A binder for this site on bacterial arginine–tRNA ligase faces a mixed chemical problem: it must cover a largely helical surface rich in leucine while accommodating the charged side chains scattered around it.

Target sequence: MPFGIGAVKYADLSKNRTTDYIFDWDNMLALEGNTAPYMQYAYTRVASIFKRAGIEENSLIGDLQLVDDREKALATRLLQFEETLYAVAREGTPHTMCSYLYDVAGLFSGFYENCPILNHDDQAIRNSRLQLAALTARTLKQGLDTLGIETVERM

Starting minibinder, 66 residues: MNRFQKRYEKIRRPMRPDFKVAKAIFKAFKKSGDPDADEVYKRALRYQPAWNPEDVEELERVYYEN

Here is the predicted structure of the unmutated complex.
């Protein structure tokens, strides 16, 4: 069975239907860029955080605290999932979902790289950042599921 | 009905699990005191015409409570 069926499906769905599509394995399999592996990699980073923390994401309690601009930017984009899904459903444009997921993954990367989660001294901020990561993972999973692409626990 | 329309129909009634995500974020923005919080909230509601009145009422309580 060829690896990358999800990558090919995503590459096809991410193109505007009127735009020429150039088949390119290297780009479709890249862990950076608007690709299924990139989105799946973002998802697996969240799973890894919860594994290292030894907690289930559905056990988190407490309020979100958005103390960094990167947290706010990520949270704002997460709020637009319903807007994106509505547009996709109305216009039949799966590339709109792909673009949204790409934005979310990039914002998560910025958050992940600049906002310490497990190493933060304040427990309330750690819990909040864990919750934000969990919300991101659920959004990525829902978006990929809408496209018919499975998420993976590890890469 | 395409699968995106089917997925949208499930989310509309009662917007689960995406409603949980939105509720948590709105509460956090309001609590943070960010001056942009109202605009973030209004933008999100503008594009959620499928939410039923009960969900909208709950979001208003969450957003304006404390």
């Amino acid at each position: 069975m060829p690896f990358g069926i999800g990558a090919v499906k995503y590459a096809d769905l991410s193109k505007n239907r009127t735009t020429d599509y150039i088949f390119d394995w290297d780009n479709m399999l890249a862990l950076e860029g608007n690709t299924a592996p990139y989105m799946q990699y973002a998802y697996t980073r969240v799973a890894s955080i919860f594994k290292r923390a030894g907690i289930e994401e559905n056990s988190l309690i407490g309020d979100l605290q958005l103390v960094d601009d990167r947290e706010k930017a990520l949270a704002t984009r997460l709020l637009q999932f319903e807007e994106t899904l509505y547009a996709v459903a109305r216009e039949g444009t799966p590339h709109t979902m792909c673009s949204y997921l790409y934005d979310v993954a990039g914002l998560f990367s910025g958050f992940y790289e600049n906002c310490p989660i497990l190493n933060h001294d304040d427990q309330a901020i750690r819990n909040s950042r864990l919750q934000l990561a969990a919300l991101t993972a659920r959004t990525l999973k829902q978006g990929l599921d809408t496209l018919g692409i499975e998420t993976v626990e590890r890469m | 009905m395409n699968r995106f329309q089917k997925r949208y129909e499930k989310i509309r009634r009662p917007m689960r699990p995406d409603f949980k995500v939105a509720k948590a974020i709105f509460k956090a923005f309001k609590k943070s005191g960010d001056p942009d919080a109202d605009e973030v909230y209004k933008r999100a509601l503008r594009y959620q015409p499928a939410w039923n009145p009960e969900d909208v009422e709950e979001l208003e309580r969450v957003y304006y409570e404390n």

However believable they look, all structures and binding effects here are computed, not measured. Each trial makes its swaps on the baseline, the best design so far.

Problem: In trial 1, what follows from swapping binder arginine 7 to lysine and phenylalanine 26 to leucine?

Solution: Predicted affinity is higher, and both swaps enter the baseline. Lys7 keeps arginine's contact with target Thr146 and adds a salt bridge to target Asp145 and a hydrogen bond to its backbone. Leu26 rests on target Leu79, as phenylalanine did. The new polar contacts may explain the gain, but neither swap is tested alone.

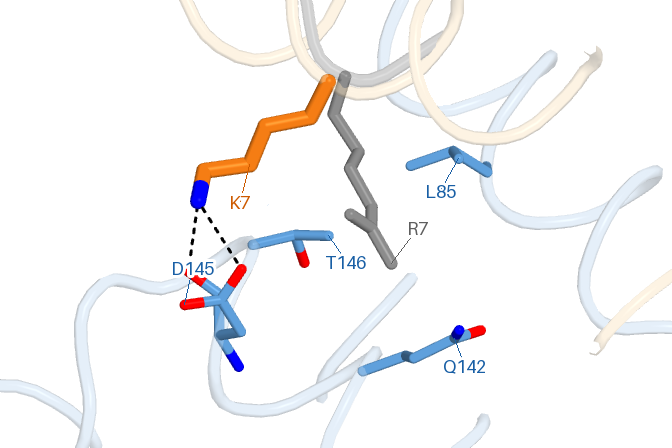
Arginine 7 to lysine near target Asp145 and Thr146, with the old side chain gray, the new one orange and target residues blue. Here and below, any dashes link polar atoms that lie close in one sampled model; the text goes by what most predictions agree on, which may be fewer bonds.

Problem: Trial 2 changes binder phenylalanine 4 to tyrosine and alanine 24 to glycine. How does it fare?

Solution: The pair is predicted to be harmless, and the baseline stays. The ring at position 4 still lies against target Val88 and Pro94, trading Ala89 for Gly92. Without alanine's methyl group, Gly24 only grazes target Leu64.

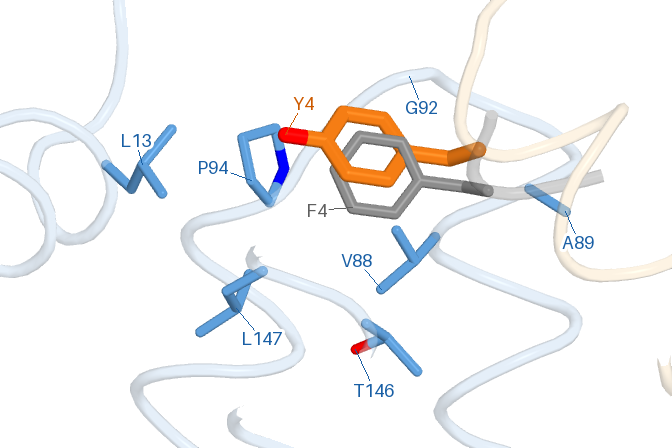
Phenylalanine 4 to tyrosine among target Val88, Gly92 and Pro94.

Problem: What do binder arginine 3 to methionine and serine 32 to glycine do in trial 3?

Solution: Predicted affinity is far lower, so both are dropped. Arg3 only brushes target Leu13 and Thr146, and Ser32 target Leu66 and Lys72, yet the variant cannot be placed reliably. Such light contacts do not explain the loss.

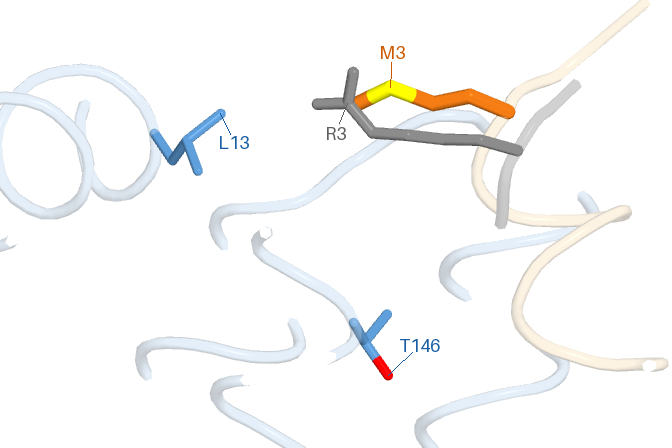
Arginine 3 to methionine beside target Leu13 and Thr146.

Problem: Trial 4 pairs binder phenylalanine 4 to tyrosine with alanine 28 to aspartate. What happens?

Solution: This is predicted to be harmful and is discarded. Tyr4 keeps phenylalanine's partners, but position 28 leaves target Leu64 and Leu66 for a salt bridge with target Lys72. The binder shifts, and its Leu26 and Phe29 lose their packing. Since Tyr4 is tolerated in trial 2, a charge beside the leucines is the likelier cause.

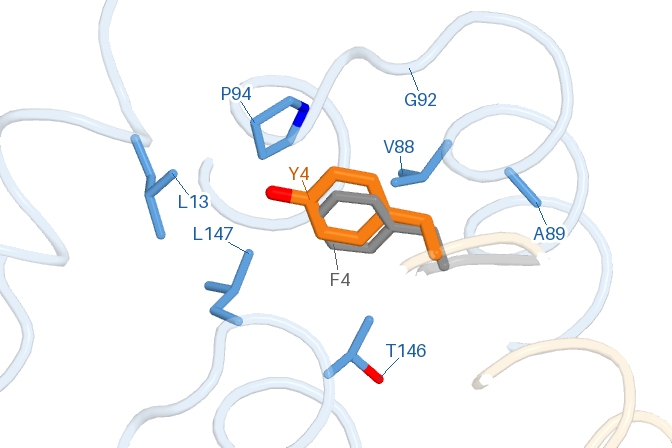
Phenylalanine 4 to tyrosine near target Val88, Ala89 and Thr146.

Problem: How does trial 5, binder alanine 24 to glutamate with lysine 27 to glutamate, compare?

Solution: Its predicted affinity is lower, and the baseline holds. There, Ala24 touches target Leu64 and Lys27 pairs with target Asp63. The variant's placement is uncertain, but that aspartate could repel the new carboxylates.

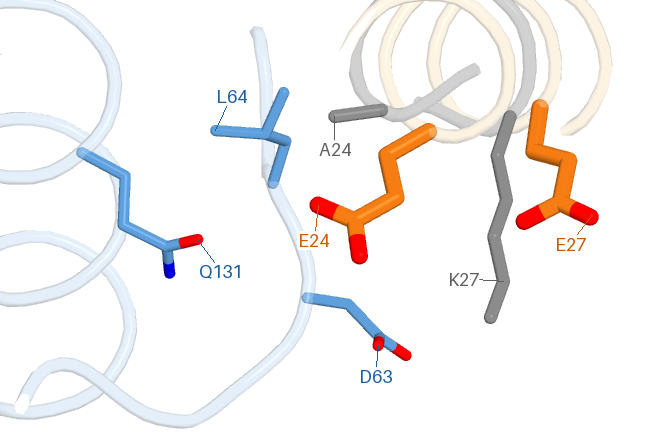
Alanine 24 to glutamate and lysine 27 to glutamate by target Asp63 and Leu64.

Problem: Trial 6 swaps binder valine 40 to isoleucine and arginine 43 to tryptophan. What is the effect?

Solution: Predicted affinity is about level, so neither is kept. Position 40 remains marginal. Trp43 gives up arginine's salt bridge to target Glu83 and lies against target Leu79 and Gln80, perhaps an even exchange.

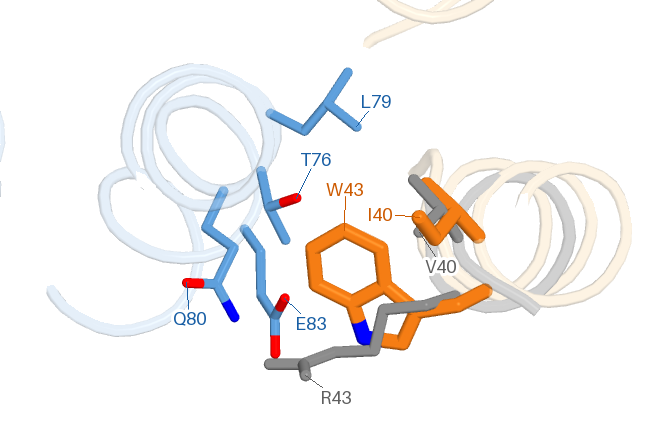
Arginine 43 to tryptophan and valine 40 to isoleucine near target Leu79, Gln80 and Glu83.

Problem: What comes of binder alanine 24 to glycine and arginine 43 to leucine in trial 7?

Solution: They are predicted to be harmless, leaving the baseline unchanged. Leu43 meets target Gln80, while binder Arg46 takes over the salt bridge to target Glu83. Gly24 loosens from target Leu64, and binder Leu26 loses target Leu79.

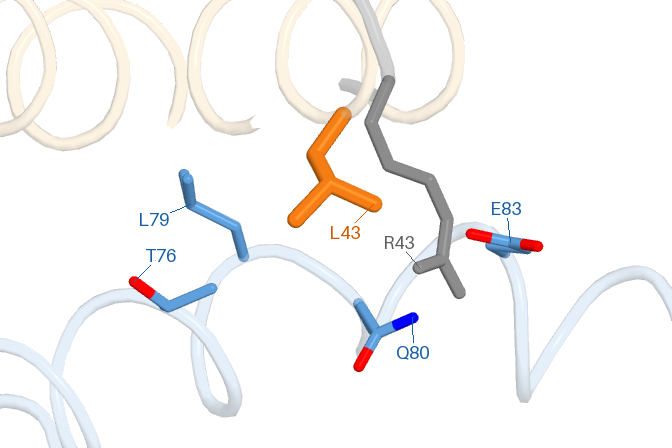
Arginine 43 to leucine beside target Gln80 and Glu83.

Problem: Trial 8 makes binder aspartate 34 to glutamate and proline 49 to serine. What is the result?

Solution: The swaps are predicted to be very harmful and are rejected. Asp34 forms a salt bridge from a loop to target Lys72, whereas Pro49 has no lasting target contact. No dependable complex emerges. A longer acid might fit poorly, or losing proline might alter the fold.

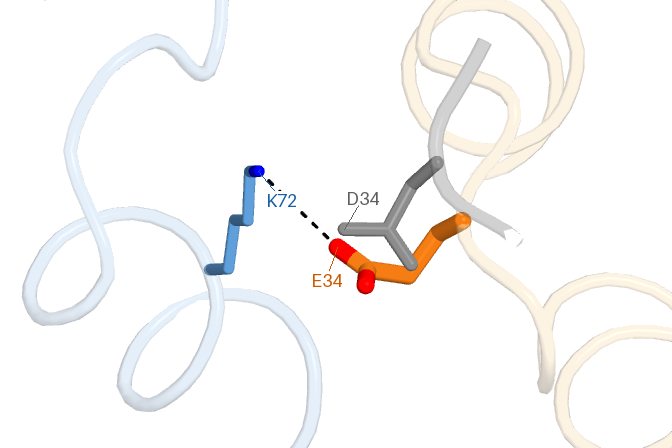
Aspartate 34 to glutamate beside target Lys72.

Problem: Where do binder leucine 26 to tyrosine and lysine 27 to aspartate lead in trial 9?

Solution: Predicted affinity is much lower, and neither is retained. Leu26 contacts target Leu79, and Lys27 pairs with target Asp63. Charge reversal is a plausible culprit, though the variant has no trustworthy pose to inspect.

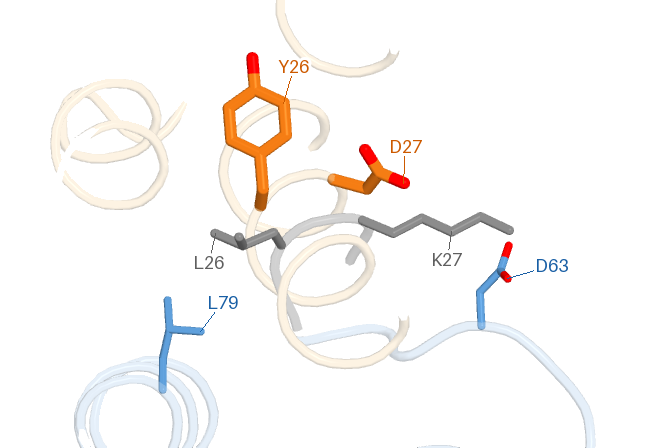
Leucine 26 to tyrosine and lysine 27 to aspartate near target Asp63 and Leu79.

Problem: Trial 10 changes binder tyrosine 8 to leucine and isoleucine 11 to valine. How does the design respond?

Solution: Predicted affinity hardly moves, and the baseline stands. Leu8 keeps target Leu85 and adds Tyr86 and Ala89, while the shorter Val11 loses target Phe81. Gain and loss may cancel.

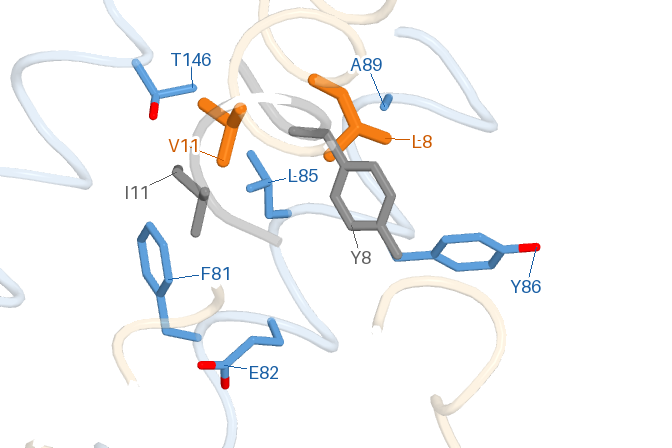
Tyrosine 8 to leucine and isoleucine 11 to valine along target Phe81, Leu85 and Tyr86.

Problem: What about trial 11, with binder leucine 26 to tryptophan and lysine 27 to arginine?

Solution: The pair is predicted to be severely harmful and is set aside. The old contacts with target Leu79 and Asp63 give way to an unresolved arrangement. Arginine preserves the positive charge, so bulk or geometry at either position may be responsible.

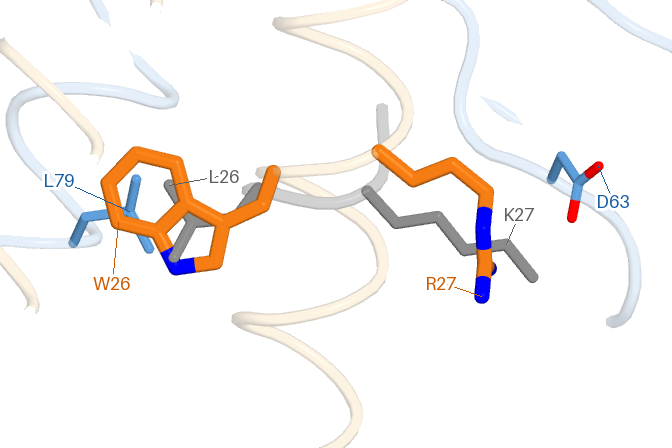
Leucine 26 to tryptophan and lysine 27 to arginine near target Asp63 and Leu79.

Problem: Trial 12 swaps binder glutamine 5 to glutamate and proline 14 to glutamate. What follows?

Solution: Together they are predicted to be helpful and join the baseline. Position 5 loses target Ala89, and neither glutamate holds a steady contact. Elsewhere, binder Tyr8 gains a hydrogen bond to target Glu82, and binder Tyr47 reaches target Glu82 and Tyr86. The benefit seems indirect, perhaps because removing proline relaxes the first helix.

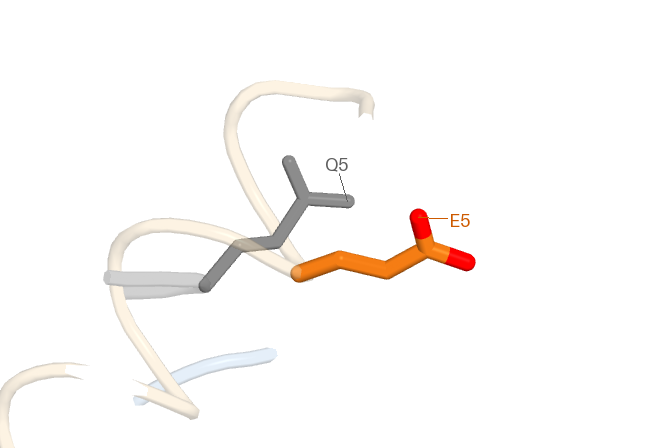
Glutamine 5 to glutamate, with the old binder laid onto the new pose and no target residue near enough to draw.

Problem: How do binder arginine 3 to tyrosine and alanine 28 to asparagine perform in trial 13?

Solution: Predicted affinity is lower, so both are dropped. Tyr3 merely skims the target. Asn28 hydrogen-bonds to the backbone of target Leu66 but loses alanine's contact with target Leu64. The binder shifts and its Ile25, Leu26 and Phe29 each lose a leucine contact, which may outweigh the new bond.

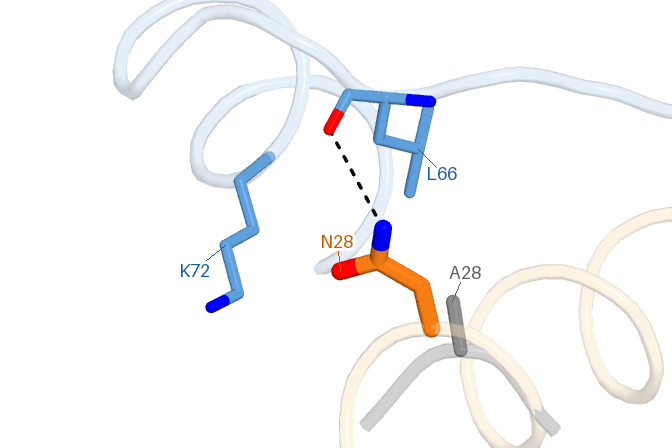
Alanine 28 to asparagine near target Leu66 and Lys72, with the old binder laid onto the new pose.

Problem: Trial 14 combines binder phenylalanine 4 to tyrosine, alanine 24 to glycine and arginine 43 to leucine. What happens?

Solution: Predicted affinity is far higher, making this the baseline. In a shifted pose, position 4 moves from target Tyr86 and Arg90 to Val88, Ala89, Gly92 and Pro94, a largely nonpolar bed for a ring. Leu43 trades the salt bridge with target Glu83 for packing against Leu79 and Gln80, while Gly24 stays peripheral. Binder Asn2 bonds to the backbone of target Ala89, and binder Lys7 regains its salt bridge. All three swaps appear in earlier neutral pairs, so the gain probably depends on their combination or on the newer baseline.

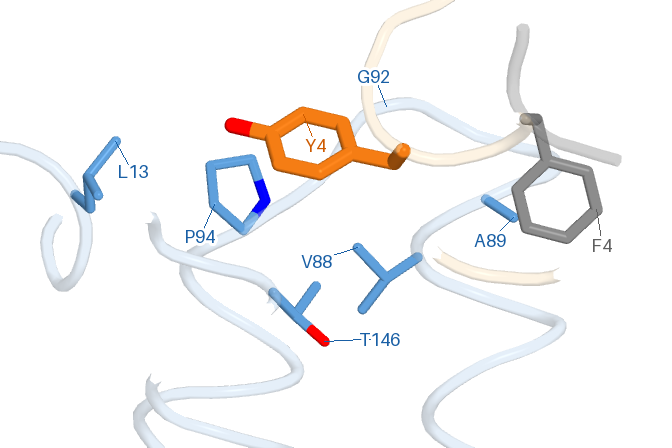
Phenylalanine 4 to tyrosine among target Val88, Ala89, Gly92 and Pro94, with the old binder laid onto the new pose.

Problem: In trial 15, what do binder tyrosine 8 to leucine, isoleucine 25 to leucine and phenylalanine 29 to proline bring?

Solution: They are predicted to be very harmful, and none is kept. In the baseline, Tyr8 bonds to target Glu82, Ile25 meets target Leu64, Ala75 and Leu79, and Phe29 covers target Leu66 and Lys72. The variant finds no convincing position. Proline may disrupt the second helix, though the other swaps could contribute.

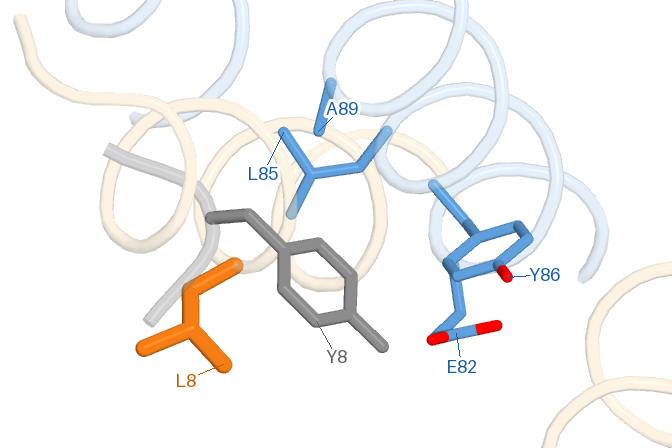
Tyrosine 8 to leucine near target Glu82, Leu85 and Tyr86, with the variant laid onto the earlier pose.

Problem: Trial 16 changes binder aspartate 18 to glutamine and proline 49 to arginine. How does it compare?

Solution: Higher predicted affinity carries both into the baseline. Position 18 gives up its salt bridge to target Arg138, instead packing against that residue and making a backbone hydrogen bond with it. Nearby, binder Met15 gains target Gln142 and binder Phe19 gains target Phe81, suggesting a closer fit. Arg49, like the proline, lacks a steady contact but could act through the fold.

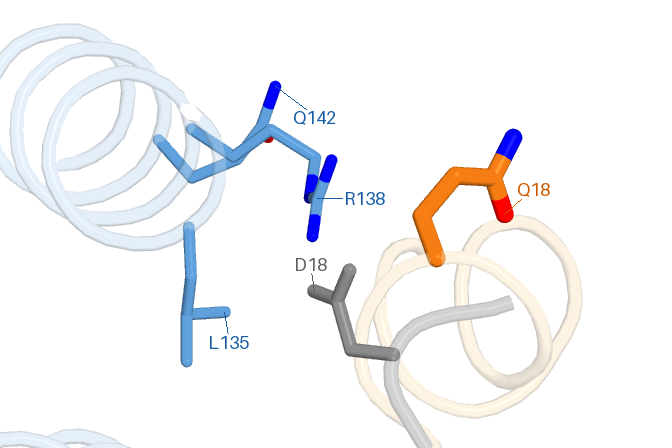
Aspartate 18 to glutamine beside target Leu135, Arg138 and Gln142.

Problem: What is the effect of binder alanine 28 to asparagine with glutamate 57 to lysine in trial 17?

Solution: The pair is predicted to be harmful, so the baseline remains. Asn28 keeps target Leu66 but loses Leu64, and binder Asp34 and Trp51 also lose packing. Position 57 has no steady target contact in either form.

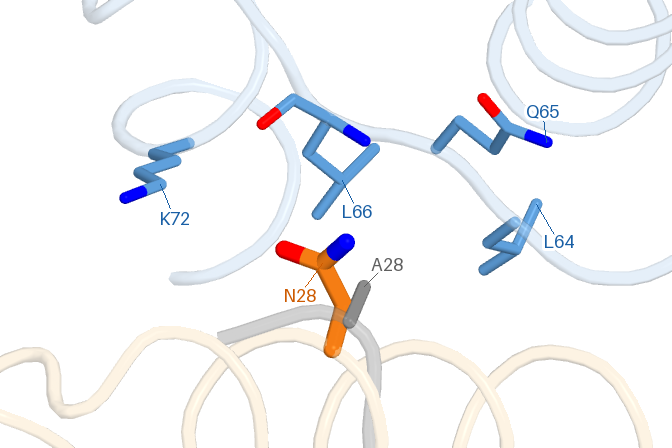
Alanine 28 to asparagine near target Leu64, Leu66 and Lys72.

Problem: Trial 18 pairs binder arginine 12 to lysine with alanine 28 to asparagine. What results?

Solution: Predicted affinity is essentially unchanged, and neither is adopted. Lys12 scarcely reaches target Glu82. Asn28 now hydrogen-bonds to the backbone of target Leu64 and Leu66, possibly offsetting the loss of binder Lys27's salt bridge and some Phe29 packing.

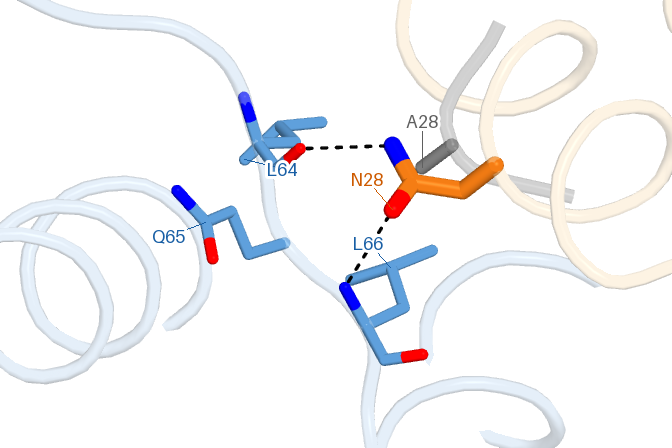
Alanine 28 to asparagine along target Leu64, Gln65 and Leu66.

Problem: How does trial 19 fare, with binder asparagine 2 to serine and alanine 28 to asparagine?

Solution: The swaps are predicted to be harmless, and the baseline stays. Ser2 loses the hydrogen bond to target Ala89. Asn28 again bonds to the target backbone, while binder Lys27 again parts from target Asp63.

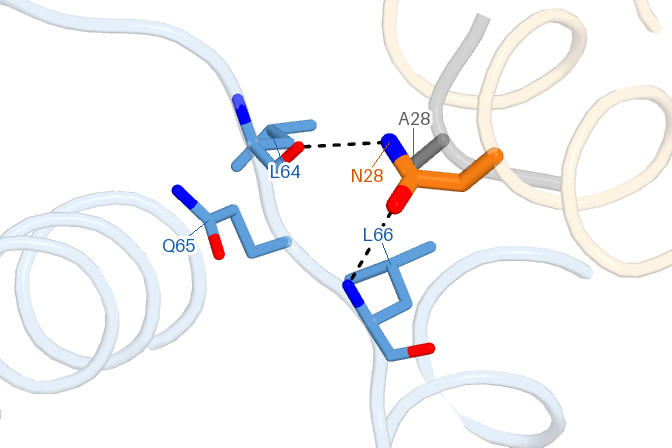
Alanine 28 to asparagine beside target Leu64, Gln65 and Leu66.

The best design comes from trial 16 and also carries the swaps of trials 1, 12 and 14. Its interface is confidently modelled, and its predicted affinity is far higher than at the start.

Final sequence: MNRYEKKYEKIRREMRPQFKVAKGILKAFKKSGDPDADEVYKLALRYQRAWNPEDVEELERVYYEN

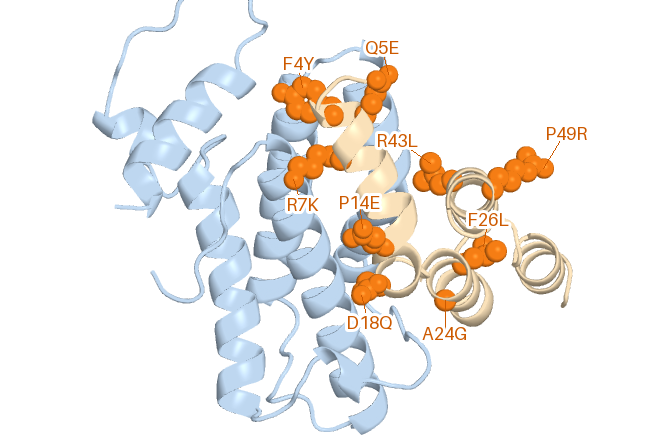
The final complex, with the target pale blue, the binder pale orange and side chains that differ from the start as orange spheres.

The predictions favor a binder that spreads nonpolar side chains across this site: Tyr4 against target Val88 and Pro94, Tyr8 and Ile11 on target Leu85, Phe19 and Trp51 on target Phe81, and Ile25 and Leu43 on target Leu79. Small Ala28 suits target Leu64 and Leu66, with binder Phe29 alongside. Around this core, they favor Lys7 facing target Asp145, Lys27 facing target Asp63, Asp34 facing target Lys72, and neutral Gln18 beside target Arg138.

Because swaps always come in groups, the cautions are tentative. The predictions disfavor replacing binder Lys27 together with an acid at 24 or a tyrosine or tryptophan at 26, putting proline in the second helix, and the pairs that alter Arg3 with Ser32 or Asp34 with Pro49. At binder position 28, aspartate accompanies a loss and asparagine at best breaks even, so alanine remains the favored choice.